Scientist: The target is a CAP domain-containing protein from Clostridium perfringens, and the site mixes charged loops with strands bearing aromatic and aliphatic side chains. How does a minibinder cover the greasy parts while satisfying the charges?

Target sequence: PSQKEEQKEEVKPVEPAKPVEKPQEPKPVEKPQRTWEYQEGMTNQLWSEFNAYRQSKGLNALKWSGKYAGWTKTHCAEMAKKEDAFHGDYPEGGDVTGYNGSSMNANKILNQFKNSPQHNKNILDNELTEGACAVYKDSNGVYYFVIGFDY

Starting binder, 93 residues: MELNKEKLKEELIKNAQMAQAFVKFAALMDDKIKGMTRTEFEEKLTKEQKEKFLEKFLDFVIEYRKKYGVKYSAEDILSEIDALLEEKEKLNQ

Structure prediction before any mutation:
Amino acid sequence: PSQKEEQKEEVKPVEPAKPVEKPQEPKPVEKPQRTWEYQEGMTNQLWSEFNAYRQSKGLNALKWSGKYAGWTKTHCAEMAKKEDAFHGDYPEGGDVTGYNGSSMNANKILNQFKNSPQHNKNILDNELTEGACAVYKDSNGVYYFVIGFDY
Amino acid sequence: MELNKEKLKEELIKNAQMAQAFVKFAALMDDKIKGMTRTEFEEKLTKEQKEKFLEKFLDFVIEYRKKYGVKYSAEDILSEIDALLEEKEKLNQ
């Protein structure tokens, strides 16, 4: 027994840590992982141009909303992460969304919405009161953007 | 606008929305692709696997632009494919 215990203790999981795994699968040396970064300047420019557009049509400028700023920024980041555009989930409001791989600026973003009939209708809705927007740019040069608003 | 495949291939390379439409079209054809981002699609599929879908995608785009006009945009194509994907998911449930 005691020697059997010591034999057992010698066998006691000093088990060969012989990893027969696949050492021939070295981790590939790949390019840096894709990133996406919030574009504060372009976001501010987009908000200004969006409201100027509304005012040029005789509509009110929307008030910048801290709630919508948070919601649109989070949602825009999710769109950038997924490399896609889709509507966010807002309790009582809505949004317009998009992305573009061309060189972008606030004016081009707004024009993309203006040139889409349904988007243009939504951003010119005369019942809107407040909102916010967000722009992200990924490391591949693609921009993702959201204008969110409440009625 | 020209309805030819070489022009569409150039558009696919230069237009992120068209590139996304291609990936989503491939997802219509093969459930293993469903949910992939453009980055994942480029990293995980071989040239041969992507070519499997490319010819059919180009035919799809040409057919839709013949039907709805040459100005049927990449965004319009994406919207149609998104609707098809959603309908397929309801049927597969």
């Amino acid at each position: 027994p005691s020697q059997k215990e010591e034999q057992k203790e010698e066998v006691k999981p000093v088990e060969p840590a012989k990893p027969v795994e696949k050492p021939q699968e070295p981790k590939p040396v790949e390019k840096p992982q894709r990133t996406w970064e919030y574009q504060e300047g372009m976001t501010n420019q987009l908000w200004s141009e969006f409201n100027a557009y509304r005012q040029s049509k005789g509509l009110n400028a929307l008030k910048w909303s801290g709630k919508y700023a948070g919601w649109t920024k989070t949602h825009c980041a999710e769109m950038a992460k997924k490399e896609d555009a889709f509507h966010g989930d807002y309790p009582e409001g809505g949004d317009v969304t998009g992305y573009n791989g061309s060189s972008m600026n606030a004016n081009k973003i707004l024009n993309q919405f203006k040139n889409s009939p349904q988007h243009n209708k939504n951003i010119l809705d005369n019942e809107l009161t407040e909102g916010a927007c967000a722009v992200y740019k990924d490391s591949n040069g693609v921009y993702y953007f959201v204008i969110g608003f409440d009625y | 606008m020209e309805l030819n495949k070489e022009k569409l291939k150039e558009e696919l390379i230069k237009n992120a929305q068209m590139a996304q439409a291609f990936v989503k079209f491939a997802a219509l054809m093969d459930d293993k692709i469903k949910g992939m981002t453009r980055t994942e699609f480029e990293e995980k599929l071989t040239k041969e696997q992507k070519e499997k879908f490319l010819e059919k995608f180009l035919d799809f785009v040409i057919e839709y632009r013949k039907k709805y006009g040459v100005k049927y945009s990449a965004e319009d194509i994406l919207s149609e494919i998104d609707a098809l994907l959603e309908e397929k998911e309801k049927l597969n449930q």

Colleague: All the structures and changes in binding discussed here are computed, not measured. Each variant builds on the current lead, initially the starting binder.

Scientist: Take A16P/L78Q. Binder Ala16, in helix 2, rests on target Tyr99 and Val142, while Leu78, in helix 5, grazes Tyr99. Does binding improve, suffer or hold?

Colleague: It likely improves, and both mutations carry forward. Pro16 packs against target Gly101 and Val142, and Gln78 hydrogen-bonds to Asp84 and Tyr99. The compact ring and the polar amide may both contribute.

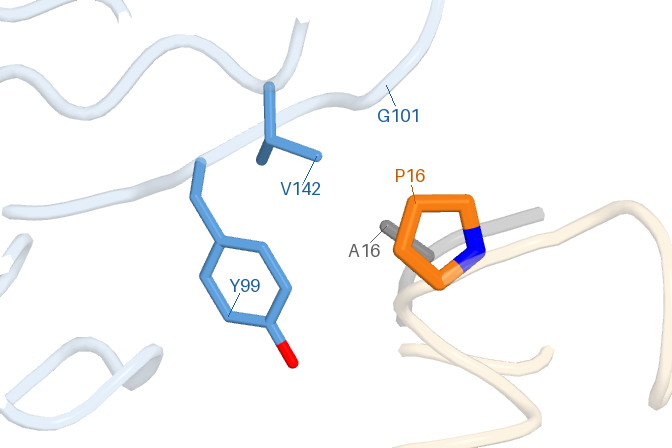
A16P beside target Tyr99, Gly101 and Val142, with the old side chain gray, the new one orange and target residues blue. The close-ups each come from a single predicted structure, whose polar contacts are dashed; only those that persist from model to model count as bonds in the text.

Scientist: R38H/Q78K replaces that glutamine and binder Arg38, in helix 3, which salt-bridges to target Glu83 and hydrogen-bonds to its backbone and Tyr144. Keep or toss?

Colleague: Toss; predicted binding is far worse, with no reliable docking. Histidine lacks arginine's reach and dependable charge, while lysine cannot accept hydrogen bonds as glutamine does.

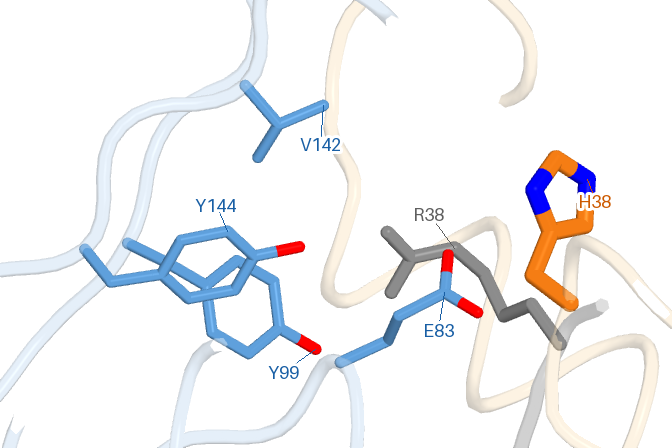
R38H near target Glu83, Tyr99, Val142 and Tyr144.

Scientist: Binder Thr39 hydrogen-bonds to target Glu83 through backbone and side chain. How would you characterise T39D/Q78W, which also replaces the amide bridging Asp84 and Tyr99?

Colleague: Strongly unfavourable in the prediction, leaving the binding mode unclear. Aspartate could repel Glu83, and tryptophan may crowd the amide's space.

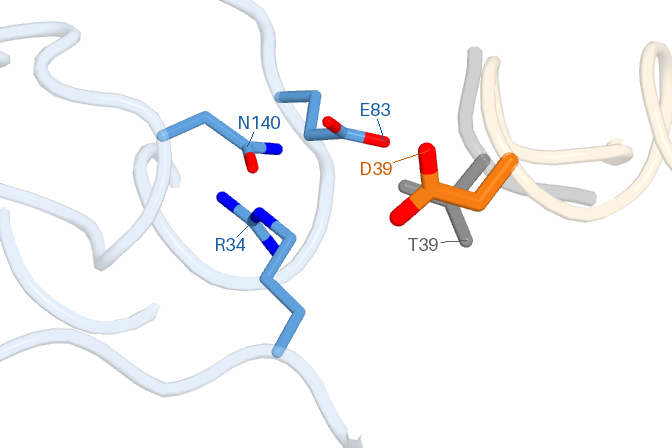
T39D overlaid on the lead's pose, near target Arg34, Glu83 and Asn140.

Scientist: Q17M/Q78W pairs that tryptophan with a change at binder Gln17, which lies against target Tyr99 and hydrogen-bonds to its backbone. Is it harmful?

Colleague: Yes, likely very harmful, and no convincing complex emerges. Methionine cannot replace that hydrogen bond, though the tryptophan alone might explain the loss.

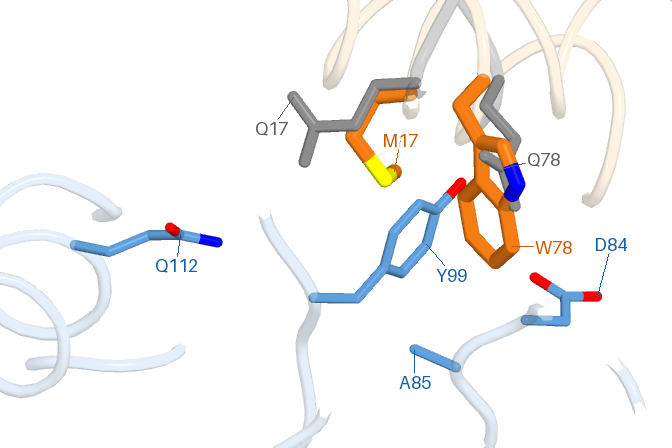
Q78W and Q17M overlaid on the lead's pose, near target Asp84, Ala85, Tyr99 and Gln112.

Scientist: P16M/Q78Y enlarges the binder residue over target Gly101 and Val142, and the one bonded to Asp84 and Tyr99. How does it compare with the current lead?

Colleague: It is predicted to bind far more weakly, with uncertain placement. Either larger side chain could hold the surfaces apart.

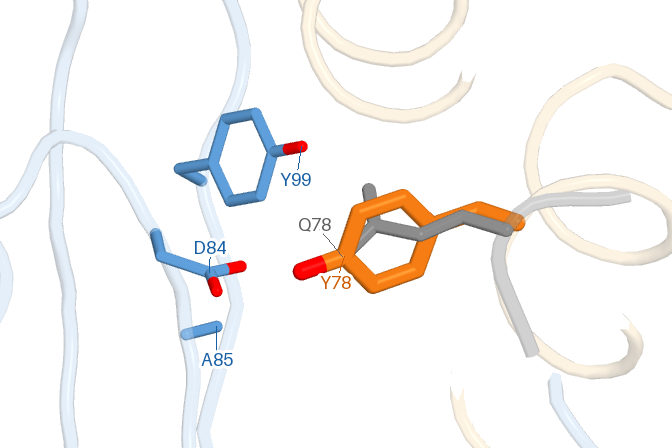
Q78Y overlaid on the lead's pose, near target Asp84, Ala85 and Tyr99.

Scientist: P16A/E43L restores alanine where proline meets target Gly101 and Val142, and replaces binder Glu43, which brushes target Lys31. What is your estimate?

Colleague: It likely impairs binding. Ala16 touches only Val142, and Leu43 makes no lasting contact. Proline probably covers the surface better, but losing the glutamate could also matter.

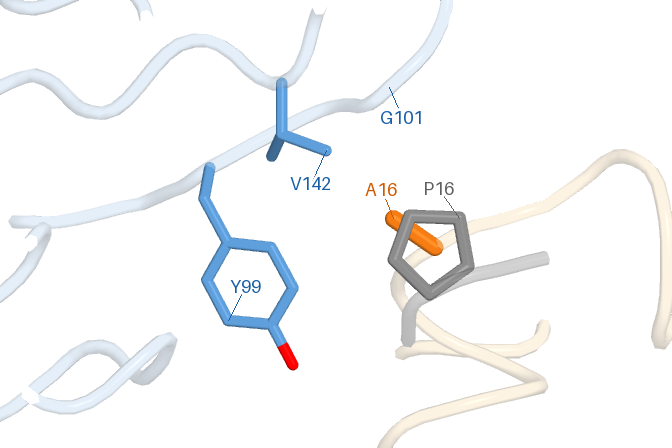
P16A near target Tyr99, Gly101 and Val142.

Scientist: Q17S/R38Q shortens the binder residues holding target Tyr99's backbone and Glu83. Keep or toss?

Colleague: Toss; modelled binding falls sharply, without a trustworthy pose. Serine may not reach the strand, and neutral glutamine cannot form a salt bridge.

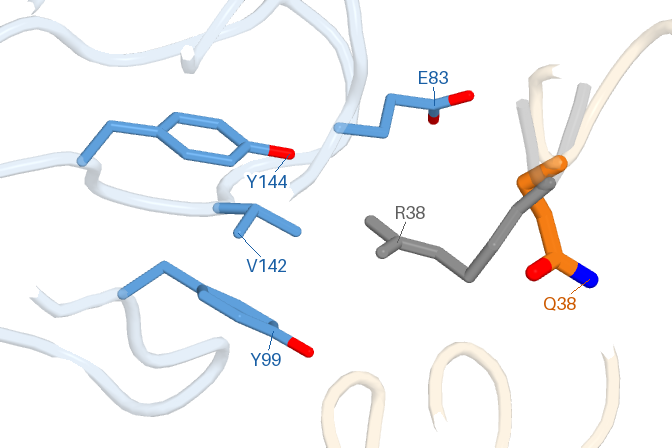
R38Q overlaid on the lead's pose, near target Glu83, Tyr99, Val142 and Tyr144.

Scientist: What is the effect of R38M/Q78N, at the binder's links to target Glu83 and Tyr144, and to Asp84 and Tyr99?

Colleague: Very unfavourable, as computed, with docking unresolved. Methionine offers a long chain without arginine's hydrogen-bond donors. Asparagine keeps the amide but, one carbon shorter, may miss its partners.

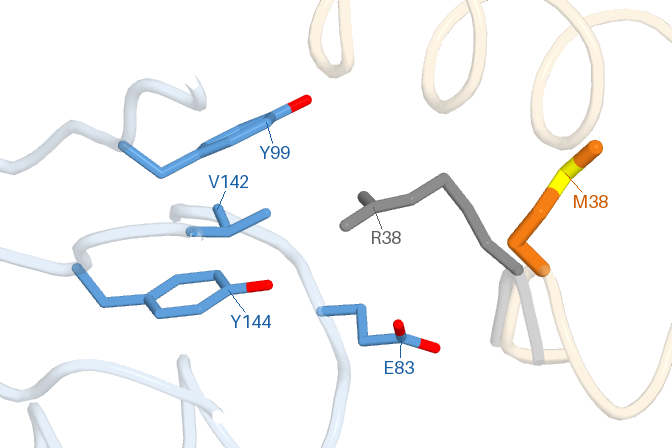
R38M overlaid on the lead's pose, near target Glu83, Tyr99, Val142 and Tyr144.

Scientist: K47P/Q78L changes binder Lys47, in helix 4 with no persistent target contact, and swaps the amide at Asp84 and Tyr99 back to leucine. Is that harmful?

Colleague: Yes, likely severely, and the binder finds no settled position. Leucine forfeits those hydrogen bonds, but the starting binder docks with it, so proline may also be disturbing helix 4.

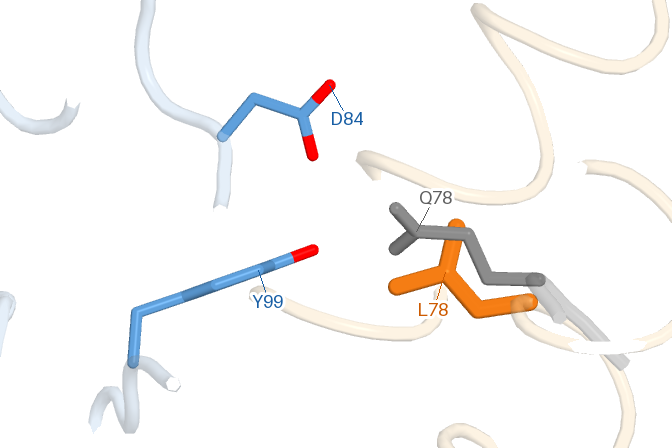
Q78L overlaid on the lead's pose, near target Asp84 and Tyr99.

Scientist: K32S/I81V changes binder Lys32, in a loop, and Ile81, in helix 5. Neither touches the target consistently. How does this variant compare?

Colleague: It is predicted to bind more tightly and becomes the current lead. Neither new residue engages the target, and binder Gln20 loses its packing on target Tyr99. The contacts don't explain the gain.

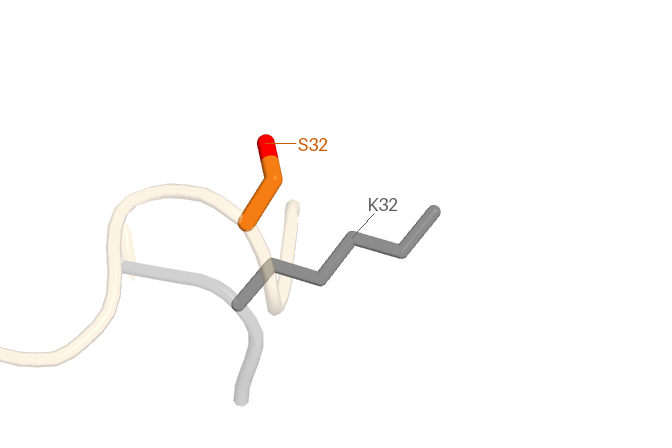
K32S, with no target residue close enough to draw.

Scientist: R38Q/Q78M alters the binder's salt bridge to target Glu83 and its hydrogen bonds to Asp84 and Tyr99. Better, worse or unchanged?

Colleague: Likely far worse, with no dependable arrangement. Both side chains stay flexible, suggesting that flexibility cannot substitute for the lost charge or amide.

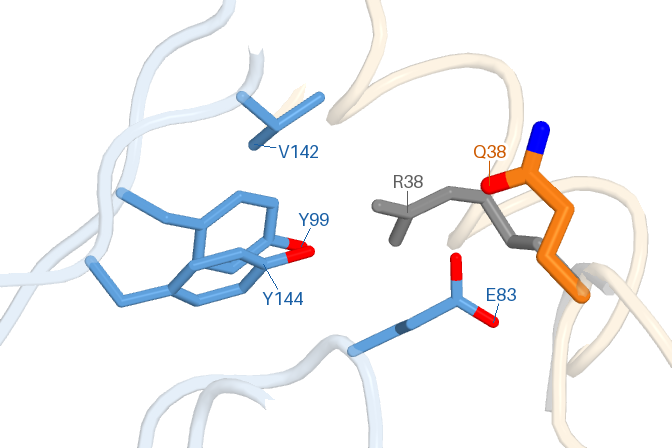
R38Q overlaid on the lead's pose, near target Glu83, Tyr99, Val142 and Tyr144.

Scientist: In Q20M/A74G, binder Gln20 now leans on target Asp84, while Ala74, in helix 5, has no stable target contact. Keep or toss?

Colleague: Keep; predicted binding improves, and both join the current lead. Met20 still packs on Asp84, and Gly74 stays off the target. Methionine may be cheaper to bury than an unpaired amide, but neither mutation is isolated.

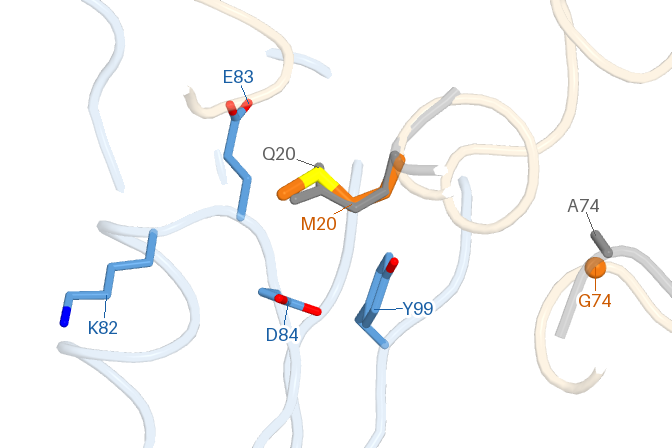
Q20M and A74G, with target Lys82, Glu83, Asp84 and Tyr99.

Scientist: Binder Lys24 salt-bridges to target Asp84, and binder Glu75 skims Gln112 and His119. How would you characterise K24V/E75M?

Colleague: Strongly unfavourable by prediction, with the pose in doubt. Valine cannot pair with Asp84, which seems costlier than losing the faint glutamate contacts.

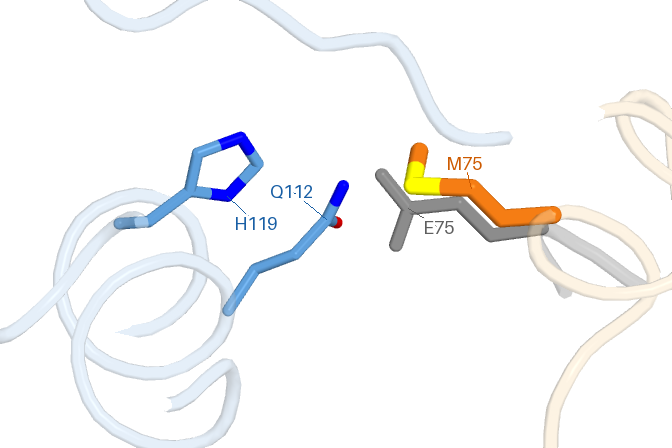
E75M overlaid on the lead's pose, near target Gln112 and His119.

Scientist: M20H/K24R changes both the binder's packing on target Asp84 and its salt bridge there. Is it likely harmful?

Colleague: Yes, likely very harmful, and no clear binding mode results. Arginine preserves the charge, so charge alone seems insufficient. Its broader tip or histidine's rigid ring may fit poorly.

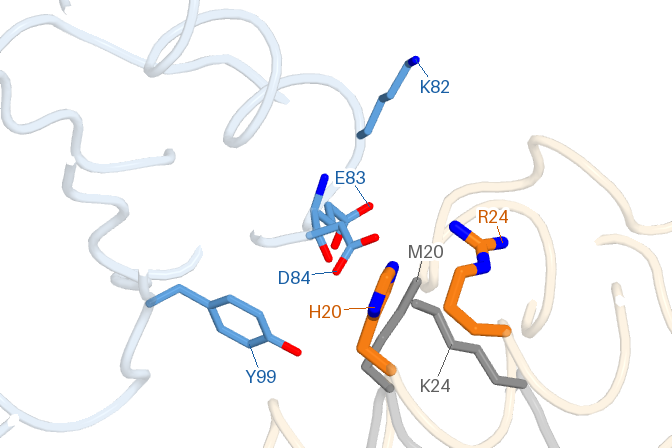
M20H and K24R near target Lys82, Glu83, Asp84 and Tyr99.

Scientist: T37N/E75K changes binder Thr37, a loop residue that packs on target Lys82 and Glu83 and hydrogen-bonds to the latter. It also reverses the charge beside Gln112 and His119. How does it compare?

Colleague: Expected binding is far weaker, without a credible docking. Asparagine may not reproduce threonine's combination of hydroxyl bonding and methyl packing, and the charge reversal could contribute.

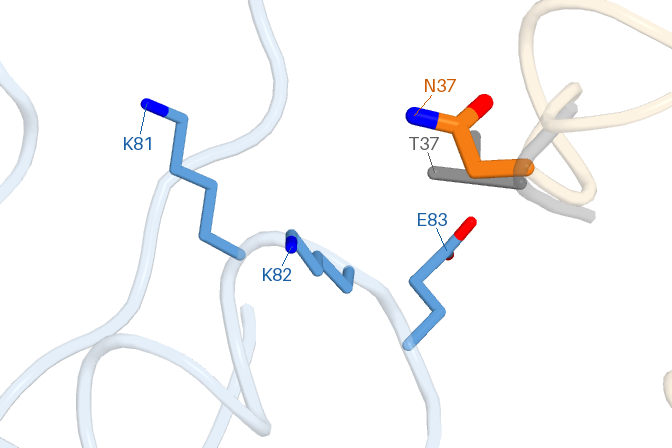
T37N overlaid on the lead's pose, near target Lys81, Lys82 and Glu83.

Scientist: Which design comes out best?

Colleague: The one carrying A16P/Q20M/K32S/A74G/L78Q/I81V. It is predicted to bind far better than the starting binder, with a confidently modelled interface.

Final sequence: MELNKEKLKEELIKNPQMAMAFVKFAALMDDSIKGMTRTEFEEKLTKEQKEKFLEKFLDFVIEYRKKYGVKYSGEDIQSEVDALLEEKEKLNQ

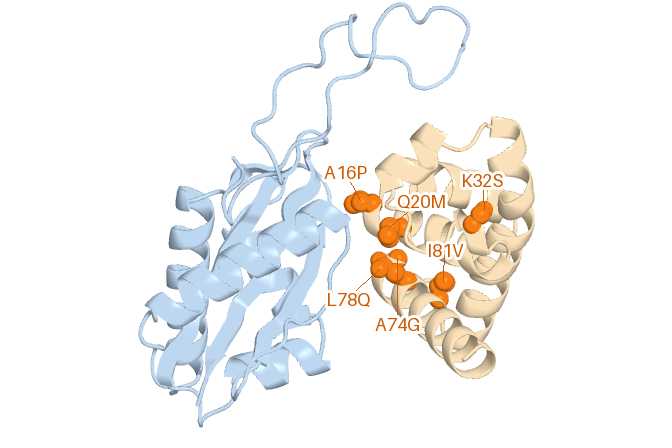
The final complex, with the target pale blue, the binder pale orange and side chains differing from the start as orange spheres.

Scientist: So what does this target want?

Colleague: The predictions favor polar partners for its acidic loop. Binder Thr37, Arg38 and Thr39 surround target Glu83 with hydroxyls, backbone hydrogen bonds and a long positive side chain that also reaches Tyr144. Target Asp84 takes a salt bridge from Lys24, packing from Met20 and a hydrogen bond from Gln78, whose amide also engages Tyr99.

On the strands, they favor compact Pro16 against target Tyr99, Asn100, Gly101 and Val142, with Gln17 bonding to Tyr99's backbone. They discourage removing the positive charges, putting an acid beside Glu83, adding bulk at binder position 16, or replacing the glutamine at 78. Because the mutations come in pairs, each single-position preference remains an inference.